# A nanobody against a HEPN domain protein

The target is a HEPN domain-containing protein from Bacillota, and the sequence used may represent a single domain of it. The site is largely helical, with hydrophobic and aromatic side chains set among many acidic ones.

Target sequence: MEEKQGMVETEKQVDALLAEADRFLTTAEQTQDPTGVYENCRAAVGNLLLAYLLARGEVESPSADCTIKQLWAICIARDSEVLLLAENIGLFLDEAGSVATAEEAETILDAANEIWDFIFDSFPE

Starting nanobody: QVQLQESGGGLVQAGGSLRLSCAASGSIFSIIGMGWYRQAPGKQREFVAISEYHRPRYAGSVKGRFTISRDNAKNTVYLQMNSLEPEDTAVYYCNVRGVFGQYWGQGTQVTVSA

Folding the sequences together gives this model.
């Protein structure tokens, strides 16, 4: 009984994170400012990694304090298949990172979309 | 338990259009994606399209011809299929994804005649 209640709560937490990642990516797609694209994509990626870890039981609760670097370290430690994303995640590991050009912003958005696709494909079939 | 009600299949001539719909009901706590797969006779089931929240994703073979859309208030997904070709002939299956599992419809036949 407590296990089923915990699963429902985790499901709601994952849903909220993914819904927010959707909003961030939608905003990034509608923004012409390269800095805005980067910041929204980075926020989405953080939510995606946390949702991935929560769904797998590798973290117990959502935490706004975890950086992408910290979340990625946990992902690598728990699932070697995530290494397929290493190049894409690498674009978001520097918290002081930024982009200046539309071409750089397009690369960032493409990477975030690839991370999105991977995370969604990782949920049970 | 989640129940899926598919509709909209049928017979159409090449170049024609069909619109599929799939409504989800039952004990649904979180739907993270709704979409469509298809299976032609003698072939493996293949991905067609999915709407992950508001984000569409398409198989290459249908991109530009098919459009997926979703009404979250009704838990319903739609597939608008335009410019149909005989190679699109298949049973189309609704797929609903949650965090901890997924659900499949019974399938609806789409037949595209030359």
């Amino acid at each position: 009984m407590e296990e089923k209640q915990g699963m429902v709560e985790t499901e709601k937490q994952v849903d909220a994170l993914l819904a927010e990642a959707d909003r961030f990516l939608t905003t990034a797609e509608q923004t012409q400012d390269p800095t805005g694209v980067y910041e929204n994509c980075r926020a989405a990626v953080g939510n995606l990694l946390l949702a991935y870890l929560l769904a797998r039981g590798e973290v117990e609760s959502p935490s706004a304090d975890c950086t992408i670097k910290q979340l990625w370290a946990i992902c690598i430690a728990r699932d070697s298949e995530v290494l397929l994303l290493a190049e894409n995640i690498g674009l978001f590991l520097d918290e002081a990172g930024s982009v200046a050009t539309a071409e750089e912003a397009e690369t960032i958005l493409d990477a975030a979309n690839e991370i999105w696709d991977f995370i969604f494909d990782s949920f049970p079939e | 338990q989640v129940q899926l009600q598919e509709s909209g299949g049928g017979l159409v001539q090449a170049g024609g259009s069909l619109r599929l719909s799939c409504a989800a009901s039952g004990s649904i706590f979180s739907i993270i994606g709704m979409g469509w797969y298809r299976q032609a006779p003698g072939k493996q089931r293949e991905f067609v399209a999915i709407s992950e929240y508001h984000r569409p994703r398409y198989a290459g073979s249908v991109k530009g011809r098919f459009t997926i859309s979703r009404d979250n208030a009704k838990n319903t997904v739609y597939l608008q299929m335009n410019s149909l070709e005989p190679e699109d002939t298949a049973v189309y299956y609704c797929n609903v994804r949650g965090v901890f599992g997924q659900y499949w419809g019974q399938g609806t036949q789409v037949t595209v005649s030359a």

All structures and binding outcomes described here come from computational prediction, and none has been measured. Residues are numbered sequentially along each chain, without an antibody numbering scheme.

At the outset, the nanobody's CDR1 loop lies against target V8, E11, D15, L18, F120 and F123. CDR2 covers the area around target D22, W116 and D117, while CDR3 reaches from target M7 to the terminal E125. Each variant is made from the working design, the best nanobody so far, and compared with it.

## CDR3 at the target's C terminus

The substitution Q102->M leaves predicted affinity essentially unchanged. Glutamine and methionine both rest against target E125, which suggests that the amide adds little at this CDR3 position. The working design keeps Q102.

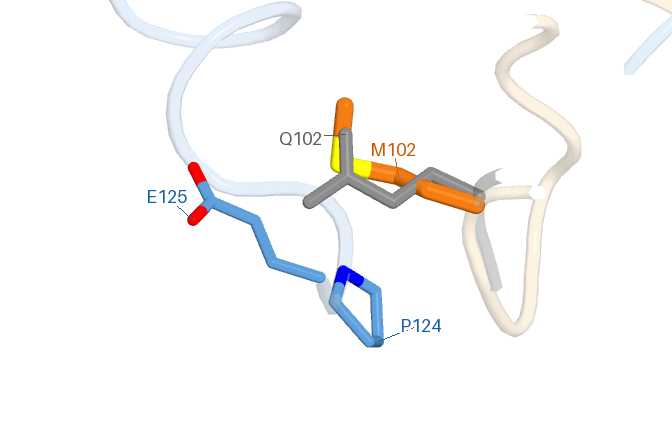
Q102->M beside target P124 and E125, with the old side chain in gray, the new one in orange and target residues in blue. In every panel, a dashed line is a polar contact in that particular model; the text counts only contacts that most of the models share.

## CDR2 around target W116

With R55->E, the nanobody is predicted to bind far worse. The arginine lies across target D22, L25 and W116, forms a salt bridge with E29 and hydrogen-bonds to N113. Glutamate would bring a negative charge to this acidic patch, probably adding repulsion to the loss of those contacts. The variant cannot be placed reliably on the target and is set aside.

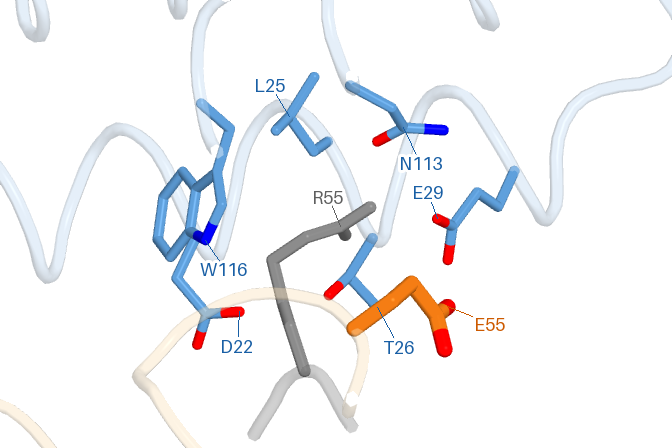
R55->E, overlaid on the earlier design's pose, near target D22, L25, E29, N113 and W116.

R57->K is predicted to strengthen binding, and this variant becomes the working design. Arginine pairs with target D117 and D121, whereas lysine pairs only with D117. Meanwhile, binder R97 gains packing against target F120 and a hydrogen bond to the F123 backbone. The benefit may therefore come from an adjustment of the surrounding interface while the positive charge is preserved.

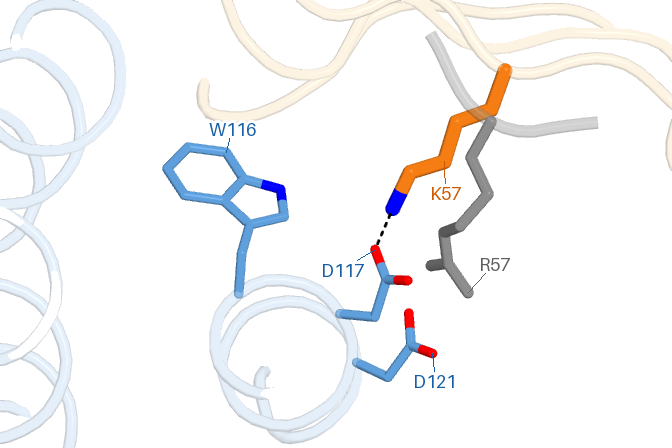
R57->K with target W116, D117 and D121.

When E52->S and R55->Y are made together, predicted affinity decreases sharply. Serine removes a negative charge near target D117 and D121, but also gives up the hydrogen bond to target W116. Tyrosine only grazes target E29 and N113, in place of the arginine's broad network. The two effects cannot be separated here, and neither substitution is kept.

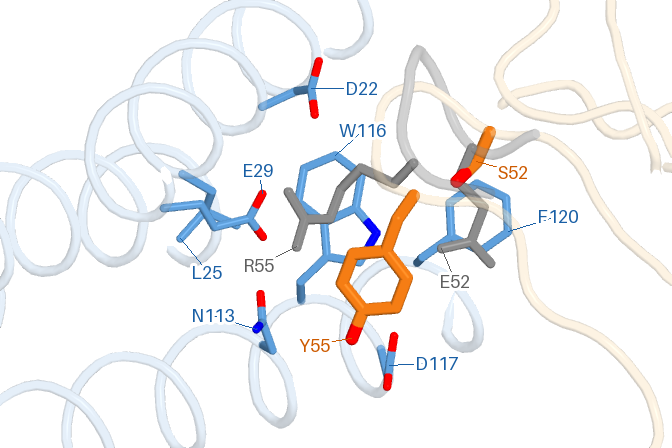
E52->S and R55->Y among target D22, E29, N113, W116, D117 and F120.

## CDR3 against the N-terminal helix

The F100->L variant is predicted to bind about as well as the working design. Phenylalanine touches target E11 and A55, and the smaller leucine retains only E11. The ring's contact with target A55 seems to be worth little by itself. Binder F100 stays.

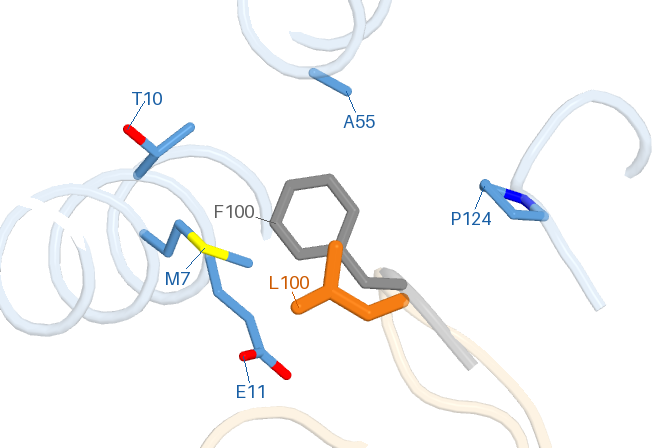
F100->L near target M7, T10, E11 and A55.

Next door, V99->W is predicted to weaken binding greatly. Valine fits against target E11, V14 and F123, while tryptophan leaves V14 and extends to T10 and A55. Other loops lose contacts too, including that of binder I32 with target L18 and the hydrogen bond from binder Y53 to the target D15 backbone. The bulky indole plausibly shifts the whole nanobody, and valine is retained.

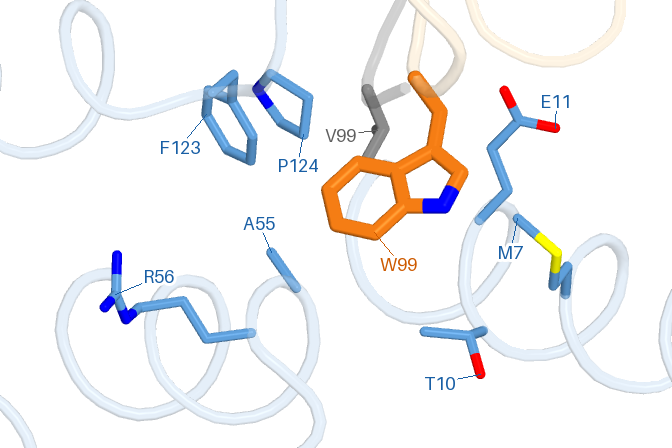
V99->W with target T10, E11, A55 and F123.

## The loops around target F120, D22 and A55

The pair G33->E and E52->L is far inferior by the score and is discarded. In CDR1, G33 sits at the edge of contact with target F120, so glutamate would add bulk and charge near an aromatic ring. Leucine cannot reproduce the hydrogen bond from binder E52 to target W116. Either could be responsible, but the variant has no dependable pose in which to check.

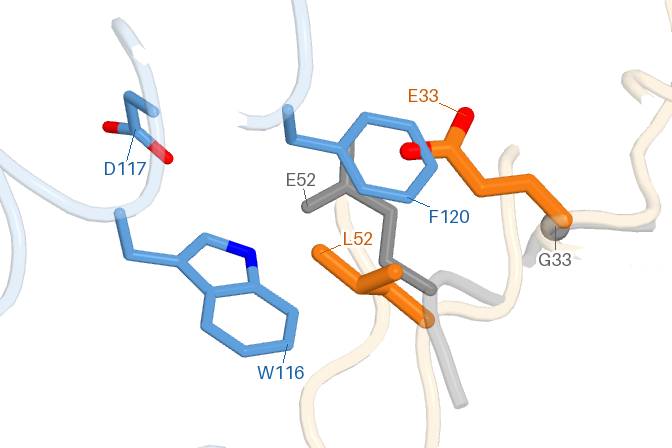
G33->E and E52->L, overlaid on the earlier design's pose, near target W116, D117 and F120.

Combining H54->T with G101->A increases predicted affinity, and both enter the working design. In CDR2, histidine hydrogen-bonds to target D22. Threonine bonds to that aspartate through both side chain and backbone and also packs against it, while binder R55 gains a salt bridge to it. In CDR3, alanine only brushes target P124, as glycine does. The contacts point toward the threonine, although neither substitution is tested alone.

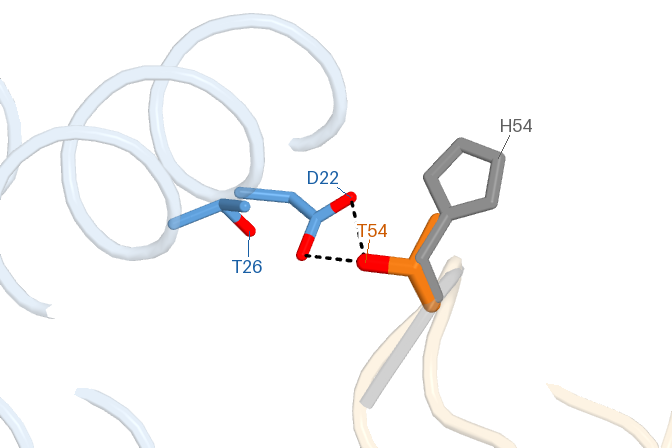
H54->T beside target D22 and T26.

With F100->Y, the nanobody is predicted to bind better, and the tyrosine is carried forward. The ring keeps target E11 and A55, exchanges M7 and T10 for E125, and gains a hydrogen bond to the A55 backbone. The added hydroxyl probably anchors it in a way that a purely nonpolar side chain cannot. Binder R97 also gains a salt bridge with target D121, and binder I50 meets target F120.

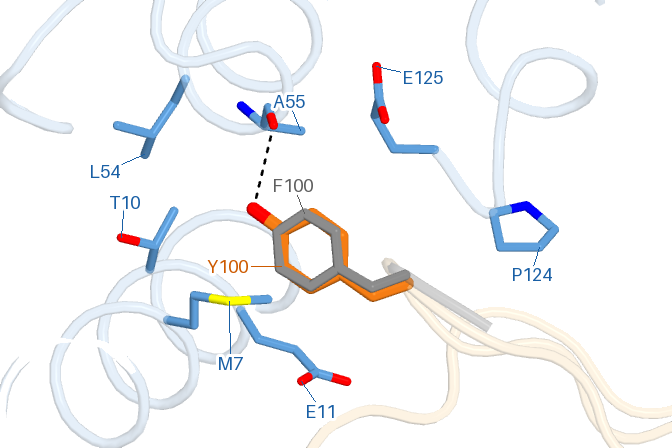
F100->Y with target M7, T10, E11, A55 and E125.

Y53->I together with the reversal Y100->F makes no appreciable difference to predicted affinity. Isoleucine preserves CDR2 packing on target L18, A19, D22 and W116, but loses F120 and the hydrogen bonds to D15. Phenylalanine loses the bond to target A55 and regains M7 and T10. New hydrogen bonds, from binder S30 to target D15 and from binder R55 to target T26, may compensate. The working design retains both tyrosines.

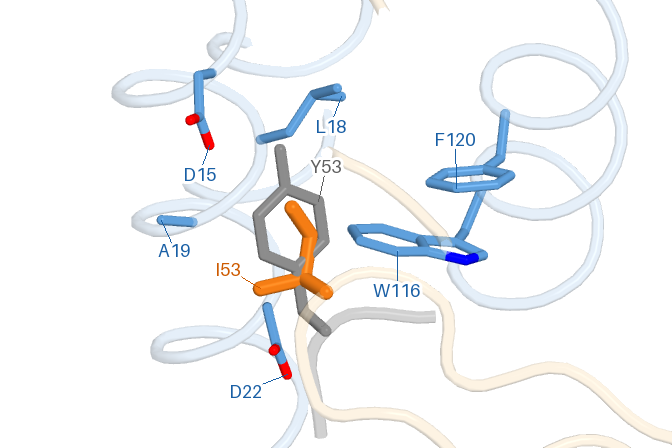
Y53->I among target D15, L18, A19, D22, W116 and F120.

R55->T is predicted to weaken binding severely. By now the arginine forms salt bridges with target D22 and E29, besides its contacts with L25, N113 and W116. Threonine is short and neutral, and the variant finds no convincing placement. Since no negative charge is introduced, losing the arginine's reach and positive charge appears damaging enough without added repulsion. Binder R55 remains.

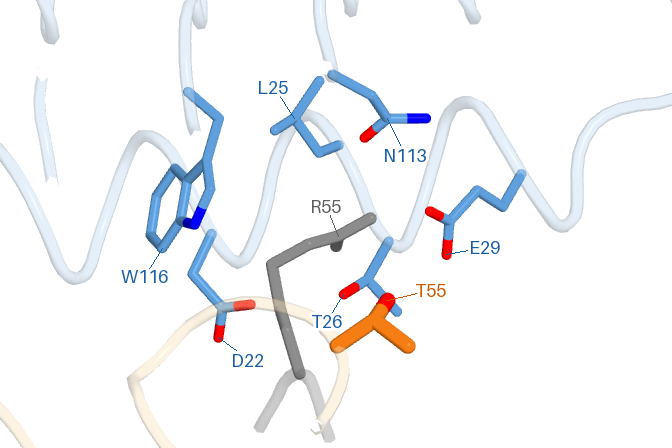
R55->T, overlaid on the earlier design's pose, near target D22, L25, E29, N113 and W116.

## The loops along target E11, D15 and L18

A variant carrying F29->Q and Y53->W is predicted to bind much worse and is dropped. In CDR1, glutamine touches target V8 and E11 just as phenylalanine does. Tryptophan keeps most of the tyrosine's neighbours but loses target F120 and the hydrogen bonds to D15, and binder T54 loses its backbone bond to target D22. The larger ring may unsettle CDR2, though a cost from the glutamine cannot be excluded.

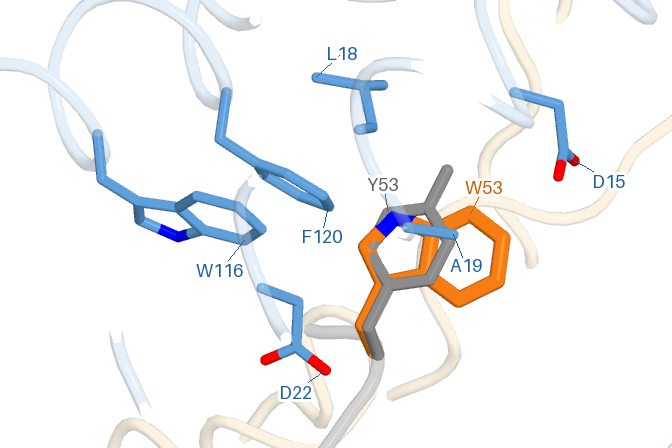
Y53->W among target D15, L18, A19, D22, W116 and F120.

Predicted affinity decreases with S30->N and I31->E, both in CDR1. Asparagine lies against target E11, K12 and D15 but lacks the serine's hydrogen bond to E11. Binder residue 31 scarcely meets target D15 in either form, yet a glutamate there could be repelled at a distance. Either change may contribute, and neither is adopted.

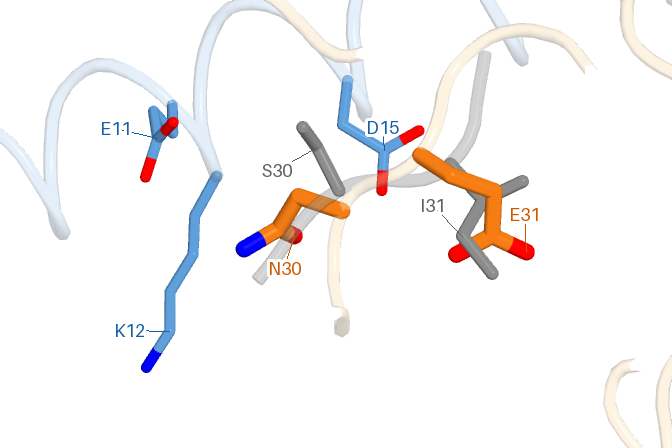
S30->N and I31->E beside target E11, K12 and D15.

In CDR3, A101->P is inferior by the score. Alanine has only marginal contact with target P124, and proline with target E11, so direct contacts explain little. Proline restricts the backbone and may reshape the loop, which would fit binder R97 losing its salt bridge to target D121 and its packing on F123. Alanine is kept.

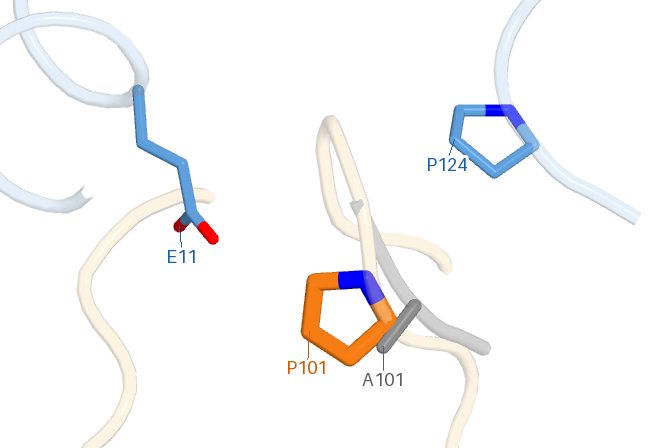
A101->P with target E11 and P124.

I32->F brings a large decrease in predicted affinity. Both side chains reach from CDR1 to target L18, F120 and F123, so the difference presumably lies in shape. Binder Y53 loses its bond to the target D15 backbone, and binder R97 its salt bridge with target D121, as though the rigid ring props the surfaces apart. Isoleucine stays in the working design.

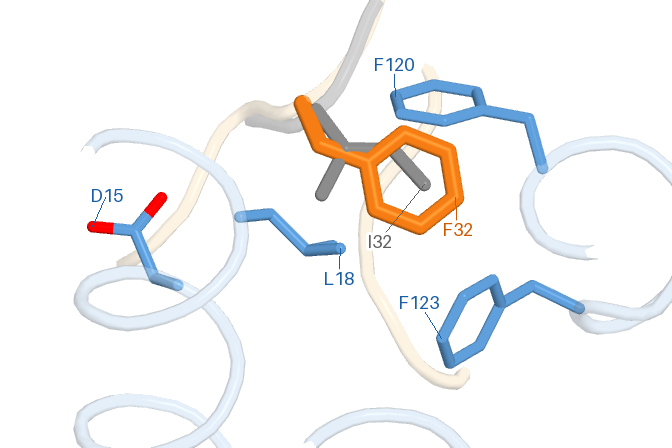
I32->F against target D15, L18, F120 and F123.

Together, I31->R and I32->L are predicted to weaken binding drastically, and they are not retained. The first replaces a residue on the fringe of target D15, and the second alters the branching of the side chain that meets target L18, F120 and F123. A strict shape requirement at binder position 32 would agree with the phenylalanine result. With no trustworthy pose, however, the arginine could also be the cause.

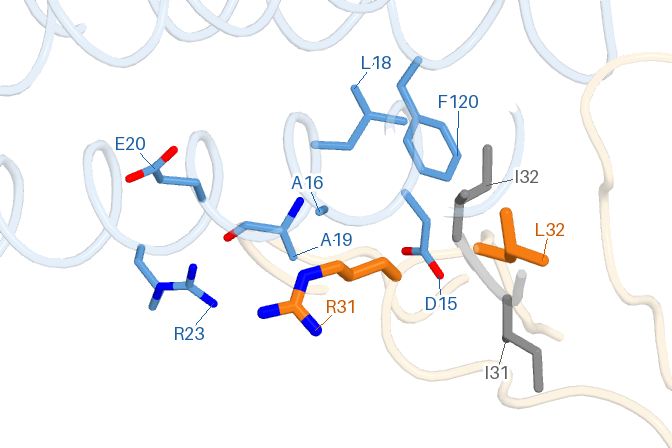
I31->R and I32->L, overlaid on the earlier design's pose, near target D15, L18, A19 and F120.

## CDR3 between target E11 and P124

The G98->Q variant is predicted to bind worse. Glycine hardly reaches target F123 and P124, and glutamine only skims target E11. Elsewhere, binder S30 loses its hydrogen bond to target E11, and binder I50 and R97 come away from target F120. Glycine may permit a loop shape that a side chain disturbs, and it remains in place.

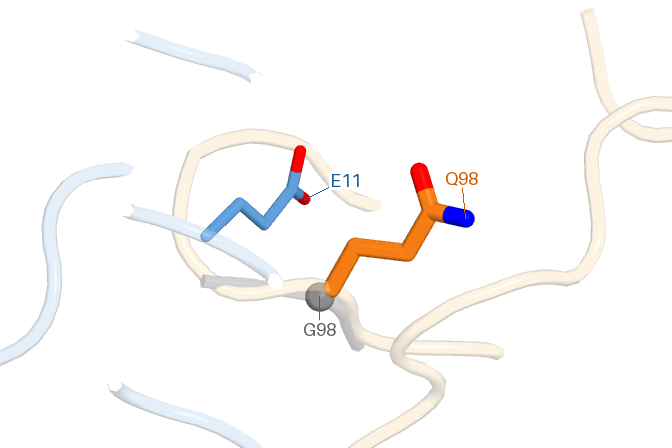
G98->Q near target E11.

With Y100->I, predicted affinity decreases, so tyrosine is kept. Isoleucine touches only target E11, giving up E125 and both the packing and the hydrogen bond at A55. Binder T54 and R55 also lose some of their hold on target D22. This fits the inference that nonpolar side chains are tolerated here but lack the tyrosine's polar anchor.

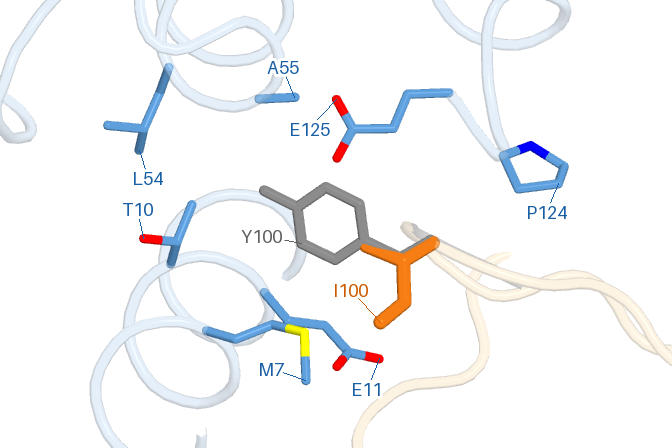
Y100->I with target E11, A55, P124 and E125.

## The whole interface

The best design overall carries R57->K, H54->T, G101->A and F100->Y, and it is predicted to bind far better than the starting nanobody.

Final sequence: QVQLQESGGGLVQAGGSLRLSCAASGSIFSIIGMGWYRQAPGKQREFVAISEYTRPKYAGSVKGRFTISRDNAKNTVYLQMNSLEPEDTAVYYCNVRGVYAQYWGQGTQVTVSA

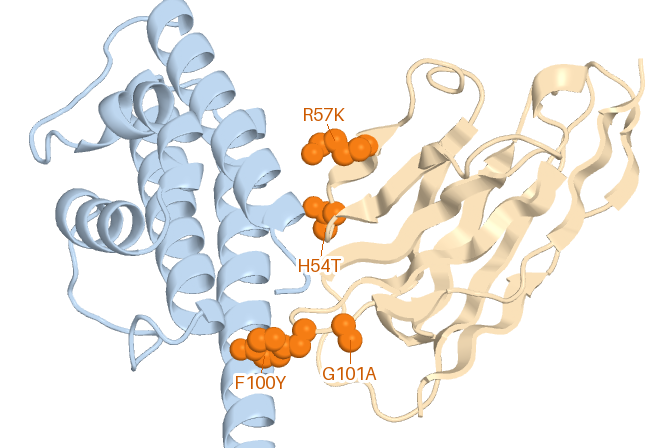
The final complex, with the target in pale blue, the nanobody in pale orange and the side chains that differ from the start as orange spheres.

The predictions favor a binder with compact hydrophobic side chains at the centre of the site. Binder I32 and V99 cover the patch formed by target V14, L18, F120 and F123. Binder Y53 extends the packing to target W116, and isoleucine is tolerated there in one paired variant.

Around that centre, they favor positive charges and hydrogen-bonding groups. Binder R55 reaches target D22 and E29, and every variant that replaces it fares far worse. Lysine is preferred at binder position 57, opposite target D117, while binder R97, never itself varied, pairs with target D121. Binder Y100 bonds to the target A55 backbone. On the less direct evidence of paired substitutions, small hydroxyl residues suit binder positions 30 and 54, and binder E52 is best retained for its bond to target W116 despite the nearby acids.

The predictions argue against large aromatic rings at binder positions 32 and 99, new negative charges facing the acidic helix, and changes likely to reshape CDR3, such as glutamine at 98 or proline at 101. They favor modest substitutions that refine polar contacts and leave the central packing intact.